The target is ribosome maturation factor RimP from Bacteroidota.

Target sequence: MLSKELLKEWVNEVLENTDRFLVDIAIKNDDLILVFLDSDTSLNIDHCVEVSRHIESKLNRDEEDYELRVSSSGLDHPLSLPRQYVKNIGRSIRLELNDGSSHLGKIISADEQQVTIVEIVEKKRNKIKQQETAGELTVAYSDIKEGWPVISFN

Starting antibody Fv, numbered sequentially along each chain: VH: QVQLQQSGPRLVRPSQTLSLTCAISGDSITSSRIYWSWIRQSPSRGLEWLGRTDYRSSWYNDYAVSVKSRITVNPDTSRNQFTLQLNSVTPEDTALYYCARTGKIGNVYYFDYWGQGTLVTVSS VL: QSALTQPASVSGSPGQSITISCTGTSSDVGVSIIVSWYQQHPDKAPKVLLYDNSKRASGVSSRFSGSKSGNTASLTISGLQAEDQADYHCSSITLNGNIVFGGGTKLTVL

Modelled complex:
């Protein structure tokens, strides 16, 4: 059976000495392989295809029939690595914490252990909803259940 | 060699189910590394990929997000054909519908054989 | 709109070369592109010309060639002929894995 560890090794052979990194590998029903990538700068289709072709060169397609998909983690996936939070400094994120709370804010700093946001809250003033900044919130990644990038406003 | 022959009704009323069939000759619907897609074309949206089916020890489906809640693609191995069902249609589903054999190289899909097309009008 | 942008029309005279572009116009396709190209005559189904940017499908004339630069792919038709008058479509995959088509280009042979 194909293992995530072996797939990670093959992916990292391509990514070595680049600013691109593996976010996650999912194997579904033992025959759908999903590989999610990100980059400190920008990811493009050629980068995904390079990884796909490398994995395919290692697989024996005559003996095993897999569907392999290599893609960006994109807005469809929560941020899961500290490196992704660092990349998103200056952008808005929704944090769902392990205690069940949810916070919307702009990332102002991030390191290997924690992220800091300036919260954005809605308040009614004169029967009109307005967004206001609240204070800073610093959260260790271990306290985050899911962090979701927020699509640009307006 | 490979030919895709479409059939099905050309007029469908709103809220009903659009149903089309694509019969395959010159290839097998279970061919390894081959996918079978439905694509539609309209003046307002151009070409739009809807979904596909493929065989990997069992049948798998993938659907475009825009229609995922309403679409089903059903393979029929005994007849070497596959069907499109699109539920709860509206006039915006009026389009020229194609089936297509789908290949993959690297991480990118391409459509090397197409059916003749079926213009489906959704109107009351 | 489409994630892939093509010019609405291009024209050329018999014997000339023309180029049709396909450009990723959103963050969804990134700064690089890999496409397939399709020719569609009036009232006919599309026919694959090229895939993987530059690989010709079986039976496609060497007058059709493909290239890319950054996030723009190009289809070049050399030795333009009257029968080349058709619509041309590009297709690609987005960074999220979604299959997309360009808006199409009508080629007129003068």
């Amino acid at each position: 059976m194909l293992s995530k560890e072996l797939l990670k090794e093959w992916v990292n052979e391509v990514l070595e000495n680049t600013d691109r990194f593996l976010v996650d590998i999912a194997i579904k029903n033992d025959d759908l392989i999903l590989v999610f990538l990100d980059s400190d700068t920008s990811l493009n289709i050629d980068h995904c295809v390079e990884v796909s072709r490398h994995i395919e060169s290692k697989l024996n397609r005559d003996e095993e029939d897999y569907e392999l998909r290599v893609s960006s983690s994109g807005l469809d996936h929560p941020l899961s690595l500290p490196r992704q939070y660092v990349k998103n400094i200056g952008r808005s994120i929704r944090l769902e914490l392990n205690d069940g709370s949810s916070h919307l804010g702009k990332i102002i700093s991030a390191d290997e252990q924690q992220v800091t946001i300036v919260e954005i809250v809605e308040k009614k003033r004169n029967k009109i909803k307005q967004q206001e900044t609240a204070g800073e919130l610093t959260v260790a990644y271990s306290d985050i259940k899911e962090g979701w990038p927020v699509i640009s406003f307006n | 060699q490979v030919q895709l022959q479409q059939s099905g009704p050309r007029l469908v009323r709103p809220s009903q189910t659009l149903s089309l069939t694509c019969a395959i000759s010159g290839d097998s619907i279970t061919s390894s590394r081959i996918y079978w897609s439905w694509i539609r074309q309209s003046p307002s949206r151009g070409l739009e990929w809807l979904g596909r089916t493929d065989y990997r020890s069992s049948w798998y489906n993938d659907y475009a997000v825009s229609v995922k809640s309403r679409i089903t693609v059903n393979p029929d191995t005994s007849r070497n054909q596959f069907t499109l069902q699109l539920n709860s249609v509206t006039p915006e589903d009026t389009a020229l519908y194609y089936c297509a054999r789908t290949g993959k190289i690297g991480n990118v899909y391409y459509f090397d054989y197409w059916g003749q097309g079926t213009l489906v009008t959704v109107s009351s | 709109q489409s994630a892939l942008t093509q010019p609405a029309s291009v024209s050329g005279s018999p014997g000339q070369s023309i180029t049709i572009s396909c450009t990723g116009t959103s963050s969804d396709v990134g700064v690089s592109i890999i496409v397939s190209w399709y020719q569609q005559h009036p009232d006919k189904a599309p026919k694959v010309l090229l895939y993987d940017n530059s690989k010709r499908a079986s039976g496609v004339s060497s007058r059709f060639s493909g290239s890319k630069s950054g996030n723009t792919a190009s289809l070049t038709i050399s030795g333009l002929q009257a029968e080349d008058q058709a619509d041309y479509h590009c297709s690609s995959i987005t960074l999220n894995g979604n299959i997309v088509f360009g808006g199409g280009t009508k080629l007129t042979v003068l």

Every structure and outcome here is computed, and none is measured.

The first mutant is L:S32Y (L: and H: mark the binder's light and heavy chains; target residues have no prefix). This CDR-L1 serine sits against N44 and hydrogen-bonds to D46. Predicted affinity declines from the starting design, which remains the baseline. The tyrosine cannot be placed reliably, but it may be too bulky for the site.

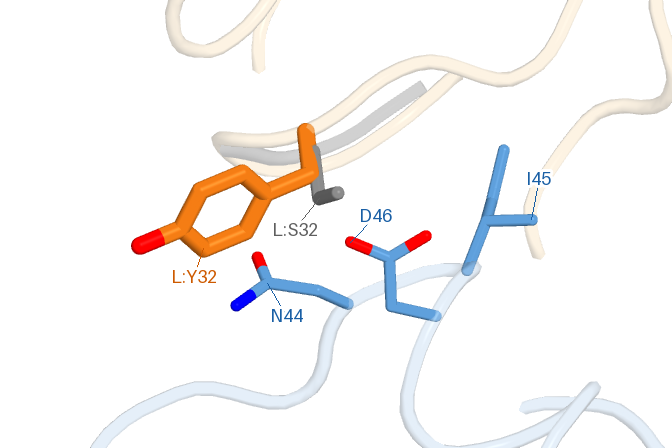
L:S32Y near target N44, I45 and D46, with the old side chain gray, the new one orange and target residues blue. In every panel, a dashed line is a polar contact in that particular model; the discussion ignores those that don't recur across predictions.

L:S32K replaces the same partner of N44 and D46 with lysine. The predicted direction for binding is downward. Again the pose is uncertain. A positive charge beside D46 sounds attractive, but both results suggest that a short hydrogen-bonding side chain fits better.

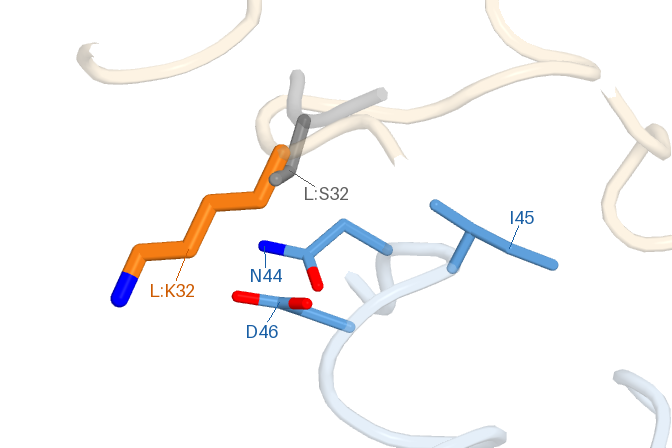
L:S32K near target N44, I45 and D46.

H:G106Y/L:G97I replaces a CDR-H3 glycine whose backbone bonds to S52 and a CDR-L3 glycine with no stable contact. The computed verdict is a gain, and this becomes the baseline. H:Y106 lies along helix residues V49, S52, R53 and E56, while L:I97 rests on strand residues R69 and S71. The added packing probably outweighs the loss of H:R33's salt bridge to E56, though neither mutation can take sole credit.

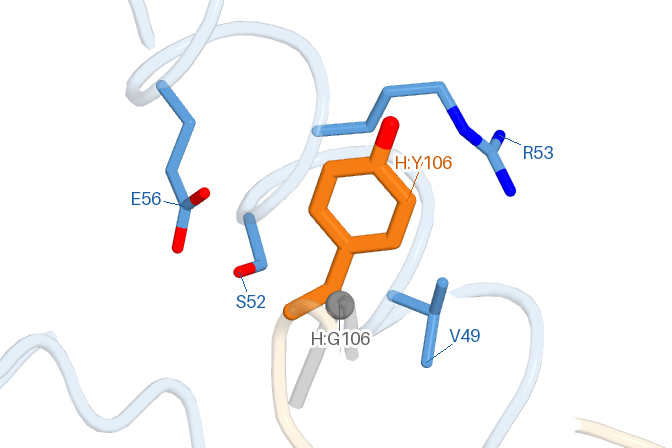
H:G106Y with target V49, S52, R53 and E56.

H:Y106Q/L:T94V/L:I97Y changes both of those packing residues, plus a threonine with no regular partner. The outcome is a predicted loss of binding. H:Q106 makes a backbone hydrogen bond to R53, L:V94 grazes I45, and L:Y97 meets R69 and bonds to the V70 backbone. H:N107 loses its own hold on V70, so competition there is one possible cause.

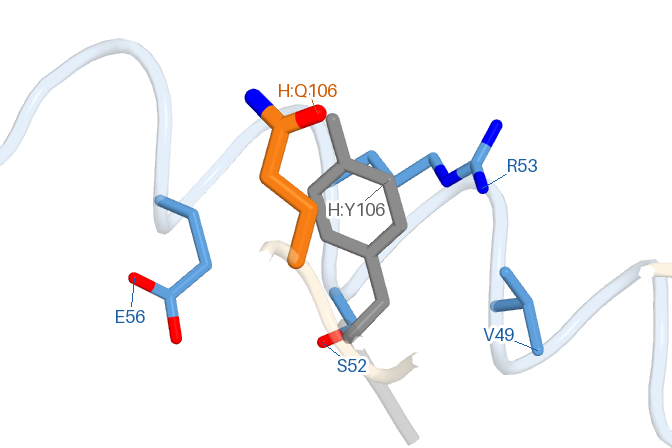
H:Y106Q with target V49, S52, R53 and E56.

H:Y60L/H:Y106G/H:N107E alters, respectively, a hydrogen bond to D31, the helix packing and a bond to the V70 backbone. Modelled affinity falls below the baseline. H:L60 touches E67 and H:E107 keeps the V70 bond while adding one to S52, but H:G106 only skims the helix. L:L95 also loses its backbone bond to S72, and either loss could contribute.

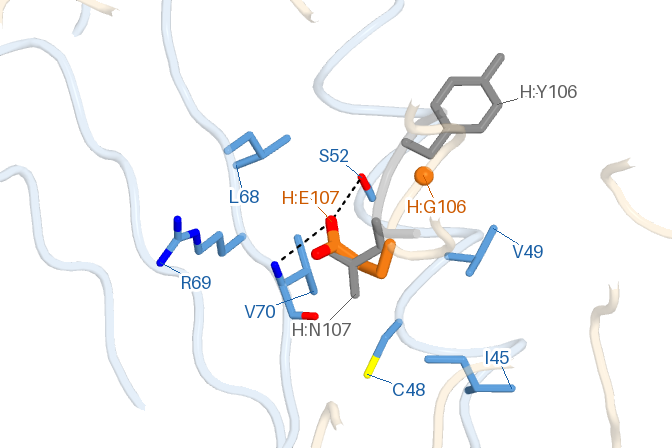
H:N107E/H:Y106G with target residues including V49, S52, R69 and V70.

In H:N107V/H:V108W/L:L95N, the original asparagine holds V70 and the valine brushes V49. The leucine nestles against L43, N44 and I45 and pairs backbones with S72. Predicted binding heads sharply downward. No dependable pose emerges, so lost hydrogen bonding, crowding by tryptophan and lost hydrophobic packing are only candidate explanations.

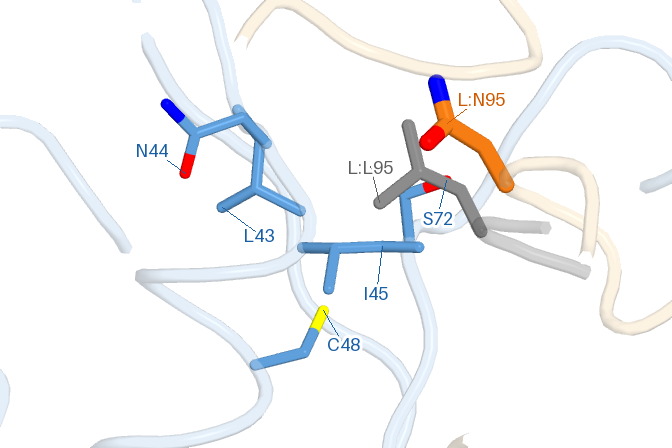
L:L95N with target L43, N44, I45, C48 and S72.

Next is H:R33E/H:Y109R/L:V29I. In the baseline, H:R33 contacts R61 and forms a salt bridge with target D62, H:Y109 bonds to E67, and L:V29 just reaches I45. The computed verdict is a large loss. The new geometry is unresolved, though reversing a charge beside an acidic target loop is a plausible cost.

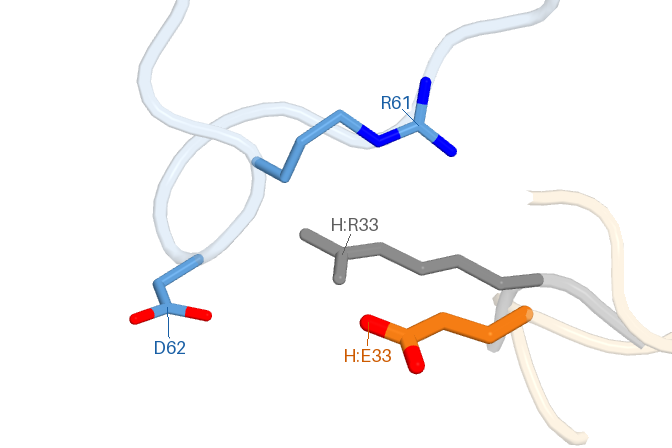
H:R33E laid onto the earlier design's pose, with target R61 and D62.

H:Y55R changes a CDR-H2 tyrosine that hardly meets D65. The outcome is no real change in predicted binding, so the baseline stays. Arginine is just as marginal and forms no salt bridge, which probably explains why its charge buys nothing.

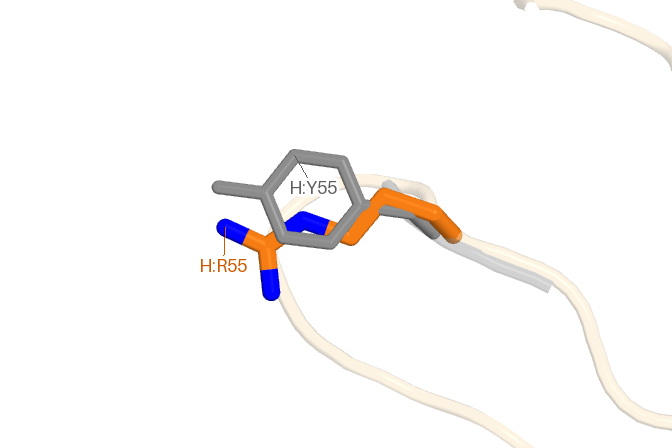
H:Y55R, with no target residue close enough to draw.

H:Y35H/H:N107W replaces hydrogen-bond partners of E67 and the V70 backbone. Expected affinity drops far below the baseline. Histidine keeps the E67 bond, while tryptophan spreads over I45, C48, V49 and V70 without bonding to the backbone. Extra hydrophobic contact may be a poor trade for that bond, although H:Y35's packing on E67 is gone too.

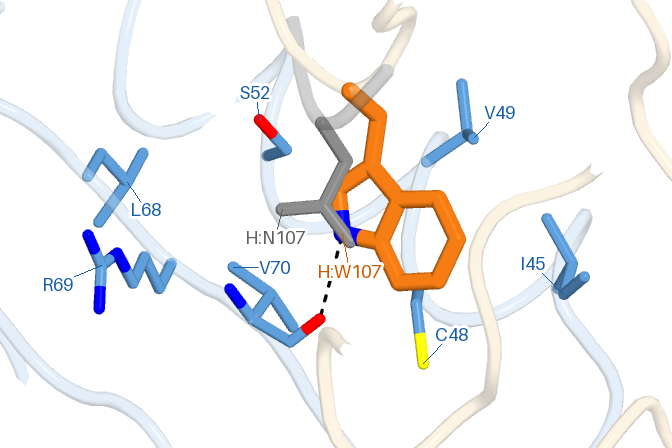
H:N107W with target residues including I45, C48, V49 and V70.

H:K104Q neutralizes the CDR-H3 lysine that pairs with E67 and bonds to the L68 backbone. Binding is predicted to move downward. Glutamine scarcely reaches either partner, and H:Y35 loses its E67 bond. H:R52 and H:R56 now form salt bridges to E67, apparently without making up for the lysine.

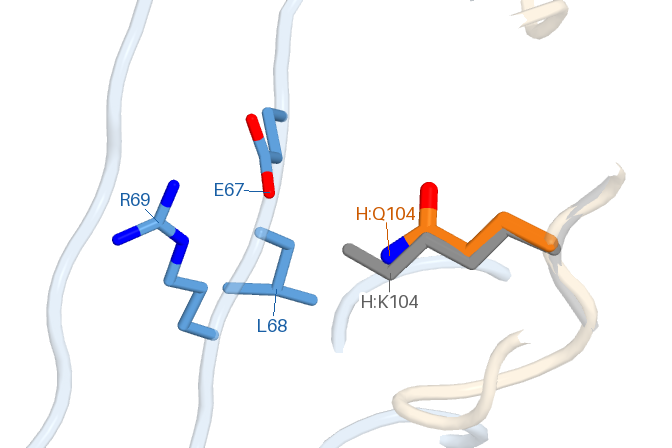
H:K104Q with target E67, L68 and R69.

H:Y55F removes the hydroxyl from the tyrosine on the fringe of D65. The computed verdict is neutral, and the mutation is not kept. Phenylalanine has no lasting target contact, consistent with a peripheral position.

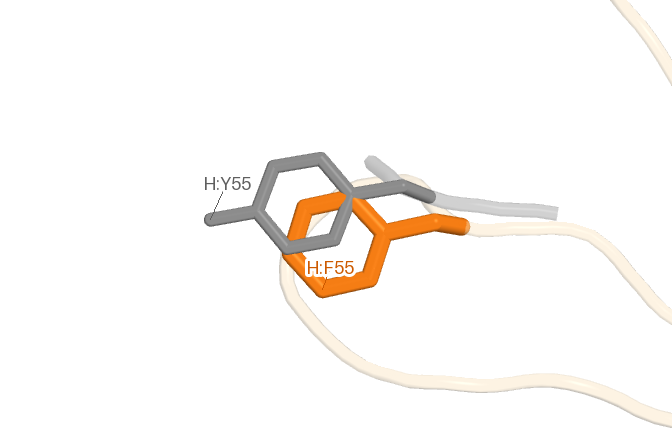
H:Y55F, with no target residue near enough to show.

H:R52Q/L:I97Q replaces an arginine close to the like-charged R69 and the isoleucine resting on R69 and S71. The outcome is weaker predicted binding. H:Q52 has no stable partner, while L:Q97 touches S71 and bonds to the V70 backbone but leaves R69. Any relief from repulsion seems too small to cover the lost packing, though the two mutations are not separated.

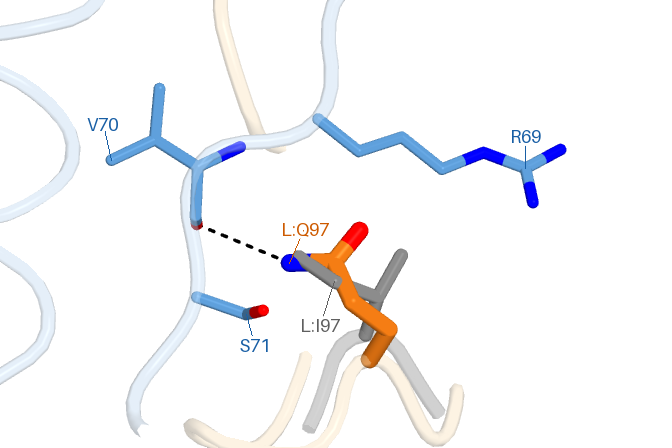
L:I97Q with target R69, V70 and S71.

H:D54F changes a CDR-H2 aspartate that makes no consistent contact. Predicted affinity improves, making this the new baseline. Phenylalanine lies against E67, and H:R56 shifts its salt bridge from D31 to D65. The likely benefit is added packing together with one less negative charge beside an acidic patch.

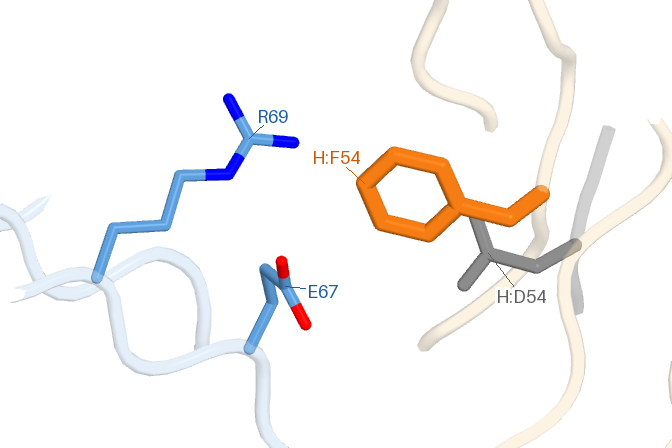
H:D54F with target E67 and R69.

H:I29V/L:I97L/L:N98Q makes conservative swaps at positions where only L:I97 touches the target, at S71. Predicted binding moves in neither direction, and the baseline stands. Leucine covers R69 and S71 while the others stay out of contact, suggesting that either aliphatic residue serves at L:97.

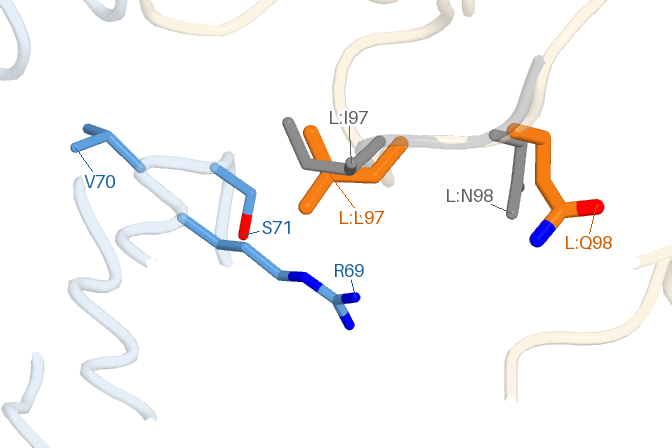
L:I97L/L:N98Q with target R69, V70 and S71.

H:K104R keeps the charge of the lysine that engages E67 and the L68 backbone. The computed verdict is a heavy loss. Arginine has no trustworthy placement, but alongside the glutamine result, this suggests that the site needs lysine's shape as well as its charge.

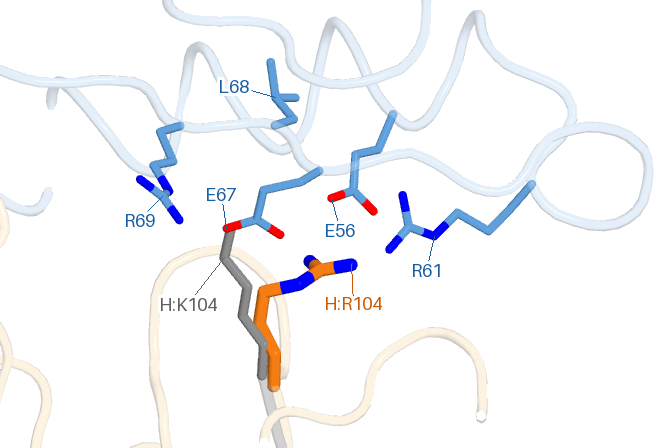
H:K104R laid onto the earlier design's pose, with target E56, R61, E67, L68 and R69.

Next comes H:Y60I/H:Y106Q/L:I93T. H:Y60 currently bonds to N29, D31 and the K28 backbone and leans on L32, H:Y106 covers S52, R53 and E56, and L:I93 grazes I45. The outcome is a gain in predicted binding, and all three are carried forward. H:Q106 lies against V49, S52 and R53 and hydrogen-bonds to E56, while H:I60 and L:T93 make only glancing contact. Elsewhere, H:S58 gains bonds to D31 and H:V108 settles on I45. Since H:Y106Q also appears in a losing mutant, its value may depend on the accompanying mutations.

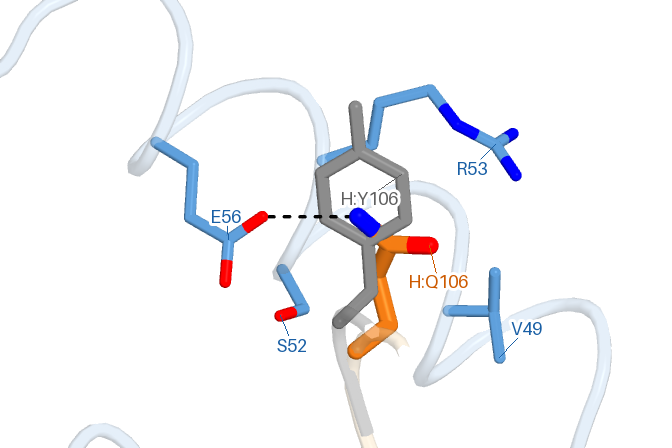
H:Y106Q with target V49, S52, R53 and E56.

H:R56K changes the CDR-H2 arginine lying against D31, D65 and Y66. Modelled affinity declines steeply from the baseline. Lysine forms a salt bridge to D65 and still packs on its neighbors, so its own contacts do not explain the drop. However, H:S57 and H:S58 lose hydrogen bonds to D31, hinting that arginine helps position the loop.

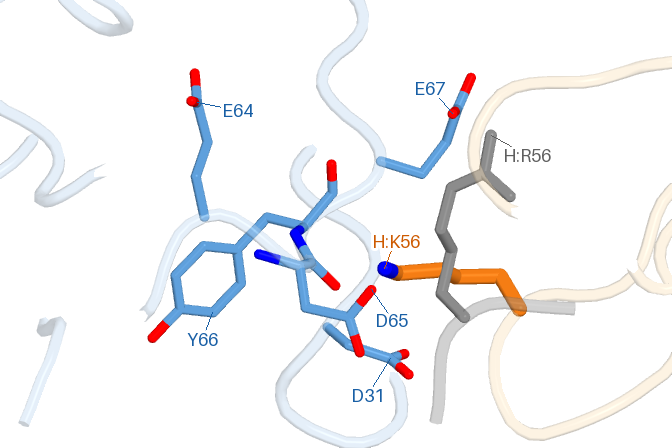
H:R56K with target D31, E64, D65, Y66 and E67.

The best design carries H:D54F/H:Y60I/H:G106Q/L:I93T/L:G97I and is predicted to bind far better than the start, with a confidently modelled interface.

Final sequence: VH: QVQLQQSGPRLVRPSQTLSLTCAISGDSITSSRIYWSWIRQSPSRGLEWLGRTFYRSSWINDYAVSVKSRITVNPDTSRNQFTLQLNSVTPEDTALYYCARTGKIQNVYYFDYWGQGTLVTVSS VL: QSALTQPASVSGSPGQSITISCTGTSSDVGVSIIVSWYQQHPDKAPKVLLYDNSKRASGVSSRFSGSKSGNTASLTISGLQAEDQADYHCSSTTLNINIVFGGGTKLTVL

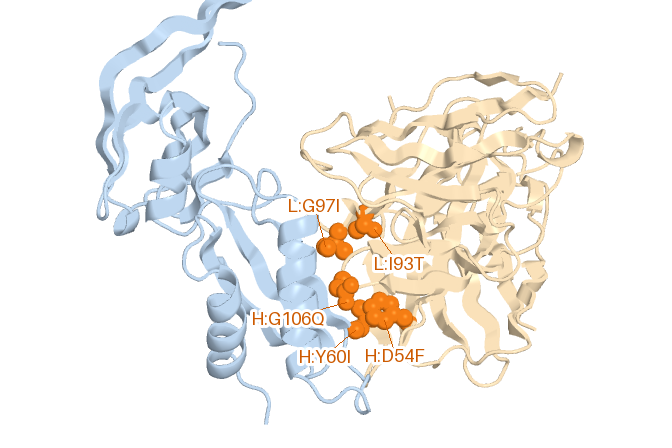
The final complex, with the target pale blue, the binder pale orange and side chains that differ from the start as orange spheres.

Against RimP, the predictions favor a binder that grips the strand from E67 to S72. That means lysine at H:104, hydrogen-bonding tyrosines at H:35 and H:109, and phenylalanine over aspartate at H:54, all gathered around E67. Further along, they favor H:N107 bonding to the V70 backbone, an aliphatic L:97 over R69 and S71, and L:L95 between I45 and S72. Support for those three and the tyrosines comes only from combined mutations.

On the flanks, the predictions favor a small polar L:S32 beside D46, arginine at H:56 with H:S57 and H:S58 bonding to D31, and a side chain at H:106 that covers the helix, either glutamine or tyrosine depending on context. H:55 tolerates both replacements tried. They disfavor long or bulky residues at L:32, combinations that give up backbone hydrogen bonds to the strand, and treating lysine and arginine as interchangeable at H:56 or H:104.